Reading a Minibinder Interface on a Bacterial Epimerase

The starting design is a 74-residue minibinder set against a bacterial nucleoside-diphosphate-sugar epimerase, possibly one domain of it.

Target: MKTEQDPLDPTSTGKGAEAIRHLEDVVIGAGGAVLRYGAFYGPGATDDQVELVRKRQYPVVGNGGGYSSWVHLDDAASATVLAVERKAKGVFNIVDDELAPAHEWLPFLAACAGAKPPMRIPIWLARPLARKTAVTMMTEGRGFSNAKAKRELGWQLRYPSWRQGFKEELA

Starting design: MFFNDEIYIGLIPPDSDGKEKGFVLVASYVDYDDDDDDEEFKKLDPPLKFTKDRDTLKKEIKNILKELLKLAKQ

Structure prediction before any mutation:
Amino acid sequence: MKTEQDPLDPTSTGKGAEAIRHLEDVVIGAGGAVLRYGAFYGPGATDDQVELVRKRQYPVVGNGGGYSSWVHLDDAASATVLAVERKAKGVFNIVDDELAPAHEWLPFLAACAGAKPPMRIPIWLARPLARKTAVTMMTEGRGFSNAKAKRELGWQLRYPSWRQGFKEELA
Amino acid sequence: MFFNDEIYIGLIPPDSDGKEKGFVLVASYVDYDDDDDDEEFKKLDPPLKFTKDRDTLKKEIKNILKELLKLAKQ
Repeated sequence: MKTEQDPLDPTSTGKGAEAIRHLEDVVIGAGGAVLRYGAFYGPGATDDQVELVRKRQYPVVGNGGGYSSWVHLDDAASATVLAVERKAKGVFNIVDDELAPAHEWLPFLAACAGAKPPMRIPIWLARPLARKTAVTMMTEGRGFSNAKAKRELGWQLRYPSWRQGFKEELA
Repeated sequence: MFFNDEIYIGLIPPDSDGKEKGFVLVASYVDYDDDDDDEEFKKLDPPLKFTKDRDTLKKEIKNILKELLKLAKQ
């Protein structure tokens, strides 16, 4: 599990990683805060993905061992309000409490949507069919800690886990 | 589809000299449809208006996050 003190993911060492480092340098140099959000879920954020899962068009790639960090959109907004109010400084991971390996969250989302379990496809088949970043996240992604946001912002999550959140969204 | 949207927001507080009246919001997201080897860095202008009504501020921020997510998916 990575913290704000860890370097940016080595798999993001291209121009994307440079752009993020530049953003952070500018904002931190101005005495501000950078919020690094996890993947959003909740009303208006996941509708298309749920439809792909219902159509069985959202496979698990490889062993699905890559981790995602989720955050409910309402909690992400609350963290941002706190950062404004407290004039926060430094970098903060805005993610929920539960790391999400793809082999767990994809079948769970499918079950919550009343869909069949996702198919599994090997990495070599996925690479030409999917975006490189999506394949990398599903196989190599690392989870992030929210401990700093809780400690320094007083952030309290309404939706501490994507498991409960997906269930409530799709009930 | 979206799993790690890599949405980032920078919050720069008002200038101590009072020239900046609110927080400056700088946003970045991954643009997968623009395949020229880089992510787009977008600055929101005008700055986020600082308000004393917490519920109004939260609603405005949620709309901004949804808009950033929409841009990241294009």

The binder's first strand pairs with the target's strand through backbone hydrogen bonds to Ala33, Leu35 and Tyr37. Its helix lies along the target helix running from Leu73 to Glu85, mixing nonpolar contacts with salt bridges. All structures here are computed, so every effect on binding is a prediction, not a measurement.

1. Q: Binder helix residue Ile61 rests on target Ala77, Thr80 and Val81. What does I61V do? A: Predicted binding is about the same, and the starting design remains the working design. Valine loses Val81 but keeps the others, which apparently suffices.

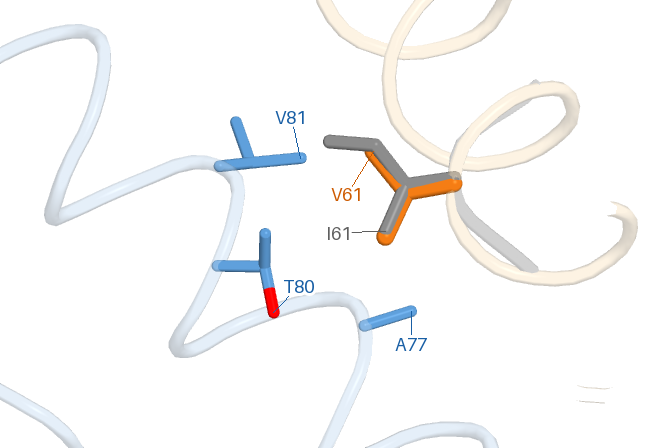
I61V beside target Ala77, Thr80 and Val81, with the old side chain gray, the new one orange and target residues blue. Each close-up shows one of several predicted models, with close polar atoms joined by dashes; the text follows the consensus of the predictions, so the two can differ.

2. Q: Further along the binder helix, Lys66 touches target Leu73. How does K66L fare? A: Predicted binding holds level, so lysine stays. Leucine adds target Gly44 and Ala45, but these small loop residues may offer little surface to bury.

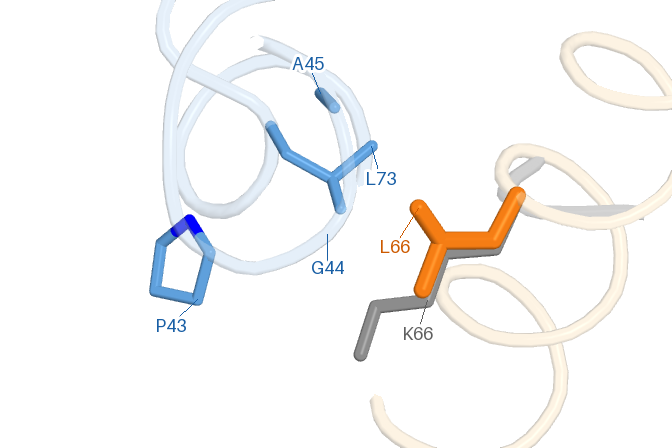
K66L with target Gly44, Ala45 and Leu73.

3. Q: Binder strand residue Ile9 hydrogen-bonds through its backbone to target Leu35 and leans on Tyr37. What follows from I9L? A: Predicted binding is stronger, and this mutant becomes the working design. Leucine keeps the same partners, so the contacts do not explain the gain. Branching farther from the backbone may fit better against the aromatic ring.

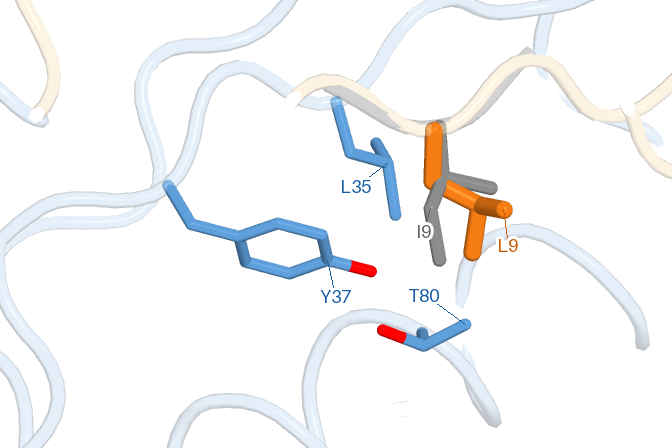
I9L with target Leu35, Tyr37 and Thr80.

4. Q: With Leu9 in place, binder Ile61 still meets target Ala77, Thr80 and Val81. What does I61V do now? A: Again predicted binding hardly moves, and isoleucine stays. This time valine retains Val81 too; the extra methyl group seems dispensable.

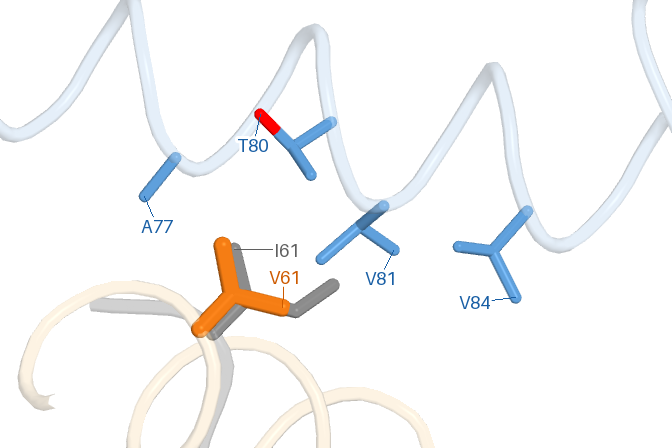
I61V with target Ala77, Thr80 and Val81.

5. Q: Binder Pro13, just past the first strand, grazes target Gly31, Gly32 and Lys87. What comes of P13H? A: Predicted binding is much weaker, and the mutant is dropped. Histidine contacts target Lys87 and hydrogen-bonds to the backbone of Ala88, so its contacts do not explain the loss. Proline's rigid ring may be shaping the strand's exit.

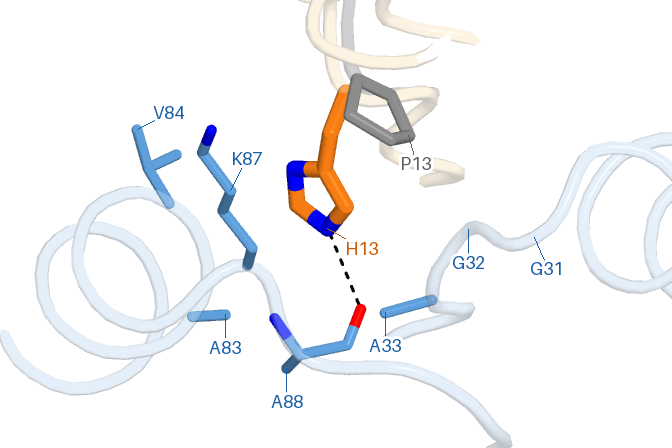
P13H with target Gly31, Gly32, Lys87 and Ala88.

6. Q: Ser28, on the binder's second strand, only brushes target Ile20 and Leu23. What about S28L? A: Predicted binding is essentially unchanged, so serine remains. Leucine settles against target Ala19 and Ile20, but this spot may be too peripheral to matter.

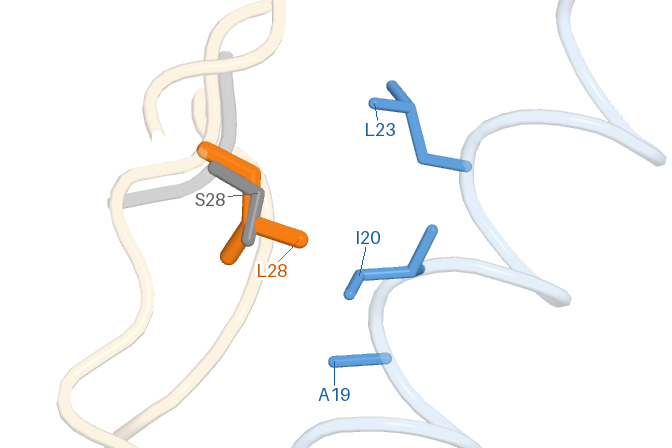
S28L with target Ala19, Ile20 and Leu23.

7. Q: Binder strand residue Ile12 covers target Val27 and Ala30. How does I12T turn out? A: The mutant is set aside, with far weaker predicted binding. Threonine keeps Val27 but loses Ala30. It is branched like isoleucine, so its smaller size and polar hydroxyl probably suit this nonpolar patch poorly.

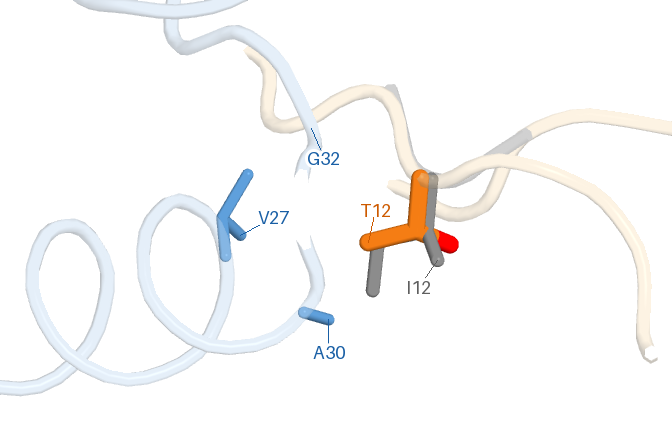
I12T with target Val27, Ala30 and Gly32.

8. Q: Asn4, in the binder's N-terminal loop, has no consistent target partner. What happens with N4V? A: Predicted binding is stronger, and Val4 joins Leu9 in the working design. Valine nestles against target Arg36 and Phe144, while binder Phe2 gains target Arg142 and binder Phe3 gains target Ala17 and Ile20. A nonpolar side chain here likely anchors the loop.

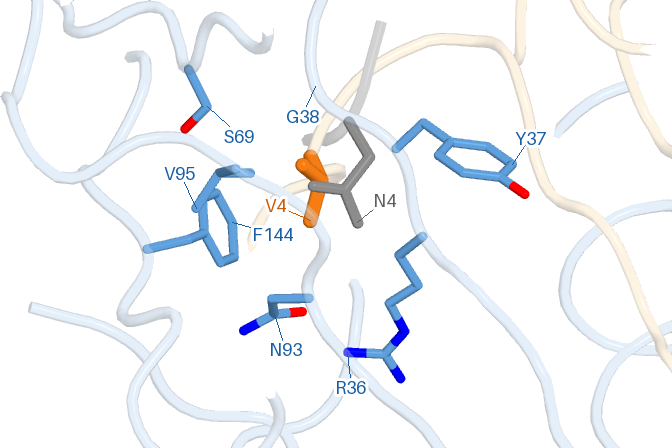
N4V with target Arg36, Asn93, Val95 and Phe144.

9. Q: Binder loop residue Asp37 skims target Lys15. Does D37H change anything? A: Predicted binding stays much as it was, and aspartate is retained. Histidine is just as loosely engaged, suggesting that the negative charge contributes little.

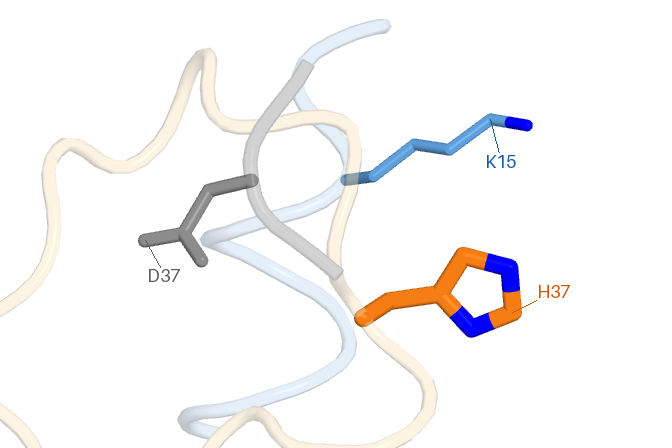
D37H near target Lys15, with the old binder laid onto the new pose.

10. Q: Binder Val4 sits against target Arg36 and Phe144. What does V4I bring? A: There is no clear shift in predicted binding, so valine stays. Isoleucine also reaches target Asn93 and Val95. The site has room, but valine may already supply the useful anchoring.

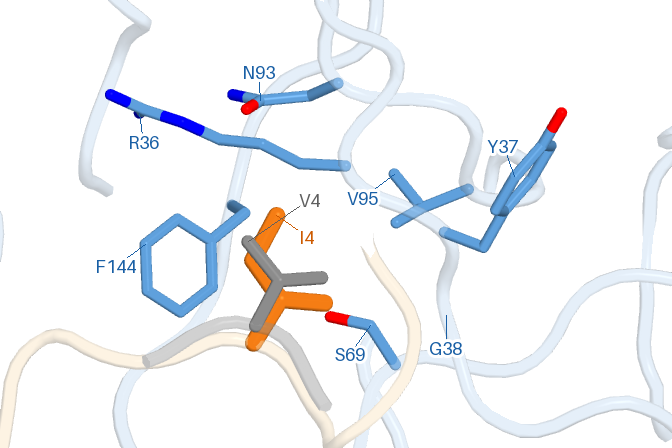
V4I with target Arg36, Asn93, Val95 and Phe144.

11. Q: Binder helix residue Leu65 lies among target Tyr37, Phe40, Leu73, Ala76 and Ala77. How does L65F do? A: Predicted binding is weaker, and leucine is kept. Phenylalanine has the same neighbors, but its broad ring may crowd them. Farther off, binder Phe2 and Phe3 lose some target contacts.

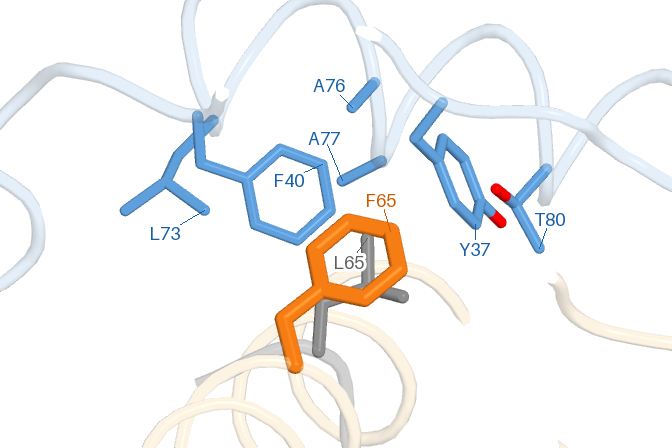
L65F with target Tyr37, Phe40, Leu73, Ala76 and Ala77.

12. Q: Binder helix residue Arg54 lies against target Val81 and forms a salt bridge with Glu85. What is the effect of R54L? A: Predicted binding becomes much weaker, so arginine stays. Leucine still touches Glu85, but loses Val81 and the salt bridge. An acidic group with no charge partner is a plausible cause.

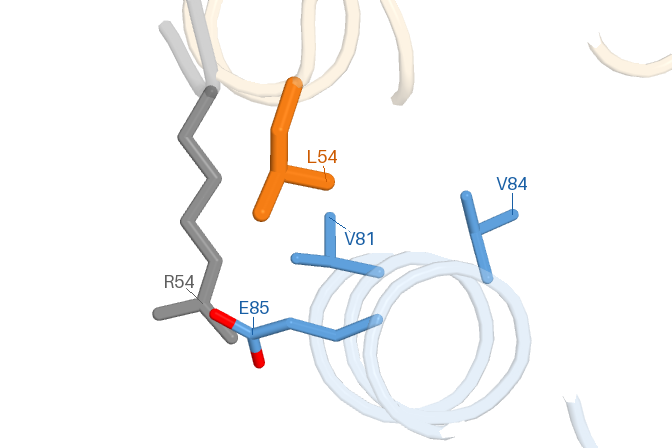
R54L with target Val81, Val84 and Glu85, the old binder laid onto the new pose.

13. Q: Binder loop residue Phe50 touches target Val84 and Glu85. Where does F50N lead? A: Predicted binding is similar, and the working design is unchanged. Asparagine keeps only Val84, so the aromatic ring appears to add little.

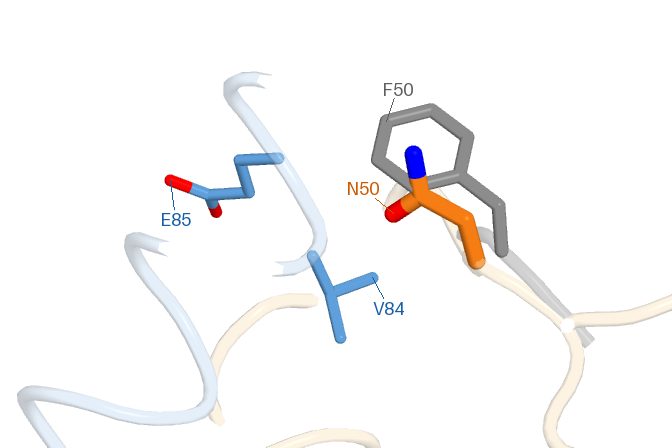
F50N with target Val84 and Glu85.

14. Q: Binder loop residue Tyr32 contacts target Thr133 and makes a backbone hydrogen bond with Ala17. How does Y32W compare? A: Predicted binding is about equal, and tyrosine stays. Tryptophan preserves both interactions and spreads onto target Ala17, Ile20, Thr136 and Met137. The contacts do not explain why this brings no gain.

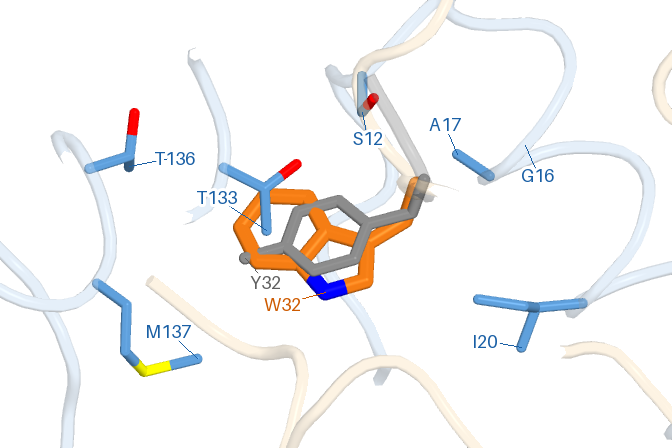
Y32W with target Ala17, Ile20, Thr133, Thr136 and Met137.

15. Q: Binder loop residue Phe23 rests against target Val84 and Lys87. What results from F23I? A: Predicted binding is far weaker, and the replacement is discarded. Isoleucine holds Val84 but loses Lys87, and the binder shifts on the target. The flat ring may brace this edge by reaching the lysine's long carbon chain.

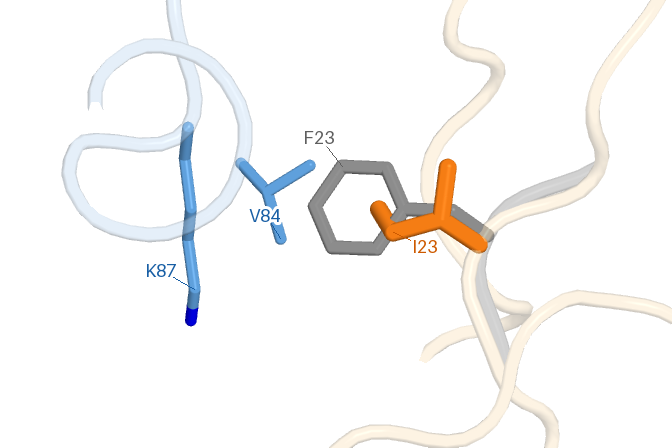
F23I with target Val84 and Lys87.

16. Q: Returning to binder Phe50, against target Val84 and Glu85, what does F50T do? A: Little changes in predicted binding, so phenylalanine remains. Threonine, like asparagine, retains just Val84, further suggesting a tolerant position.

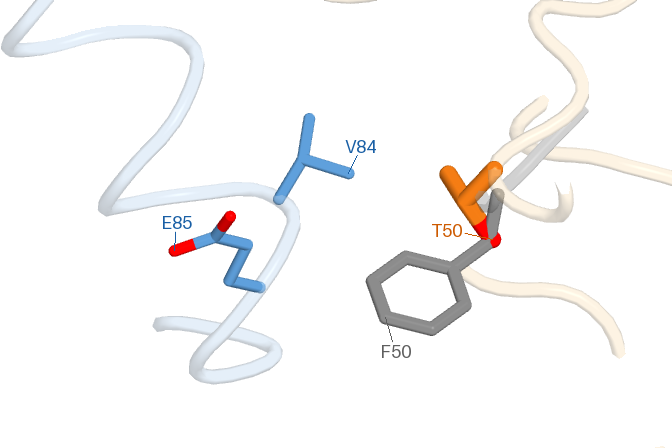
F50T with target Val84 and Glu85.

17. Q: Binder loop residue Asp5 touches target Gly38 and Ala39, hydrogen-bonding to the latter's backbone. What about D5S? A: Predicted binding is comparable, and aspartate stays. Serine keeps Gly38 and bonds to the backbone of target Tyr37 instead, so one hydrogen bond may stand in for the other.

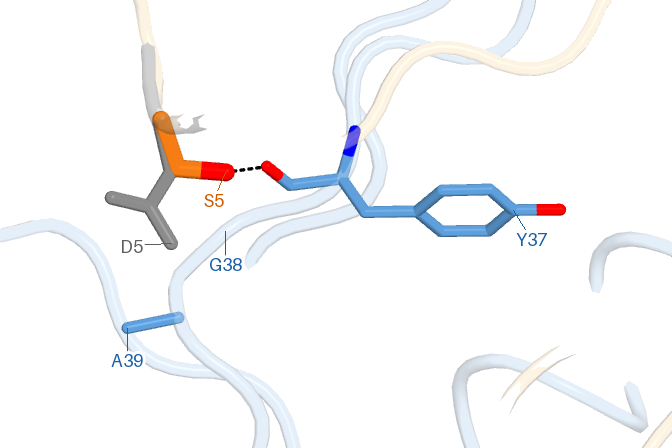
D5S with target Tyr37, Gly38 and Ala39.

The best design overall carries I9L and N4V. Its predicted binding is much stronger than the starting design's, and its interface is modeled with confidence.

Final design: MFFVDEIYLGLIPPDSDGKEKGFVLVASYVDYDDDDDDEEFKKLDPPLKFTKDRDTLKKEIKNILKELLKLAKQ

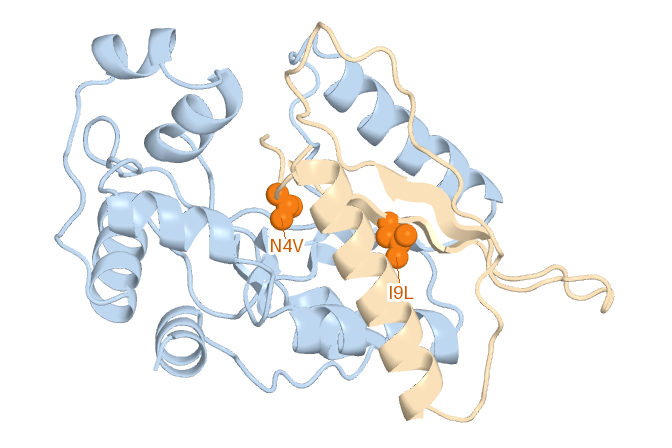
The whole final complex, with the target pale blue, the binder pale orange and side chains that differ from the start as orange spheres.

What does this target want? The predictions favor a binder strand paired with target Ala33, Leu35 and Tyr37, carrying nonpolar side chains: leucine at binder position 9 against target Tyr37, and isoleucine at 12 over target Val27 and Ala30. Ahead of that strand, they favor valine or isoleucine at binder position 4, against target Arg36 and Phe144. Beyond it, they favor keeping binder Pro13, along with the ring of binder Phe23 across target Val84 and Lys87.

On the binder helix, the models favor arginine at 54 to pair with target Glu85, and leucine at 65 in the hollow by target Tyr37 and Phe40; position 61 accepts isoleucine or valine. Binder Lys58 and Lys62 form modeled salt bridges with target Asp74, though no mutant tests them.

The predictions argue against a smaller, polar residue at binder position 12, losing the proline at 13, the ring at 23 or the charge at 54, and placing a bulky ring at 65. Binder positions 5, 28, 32, 37, 50 and 66 tolerate the replacements tried, and added contact alone is no assurance of stronger predicted binding.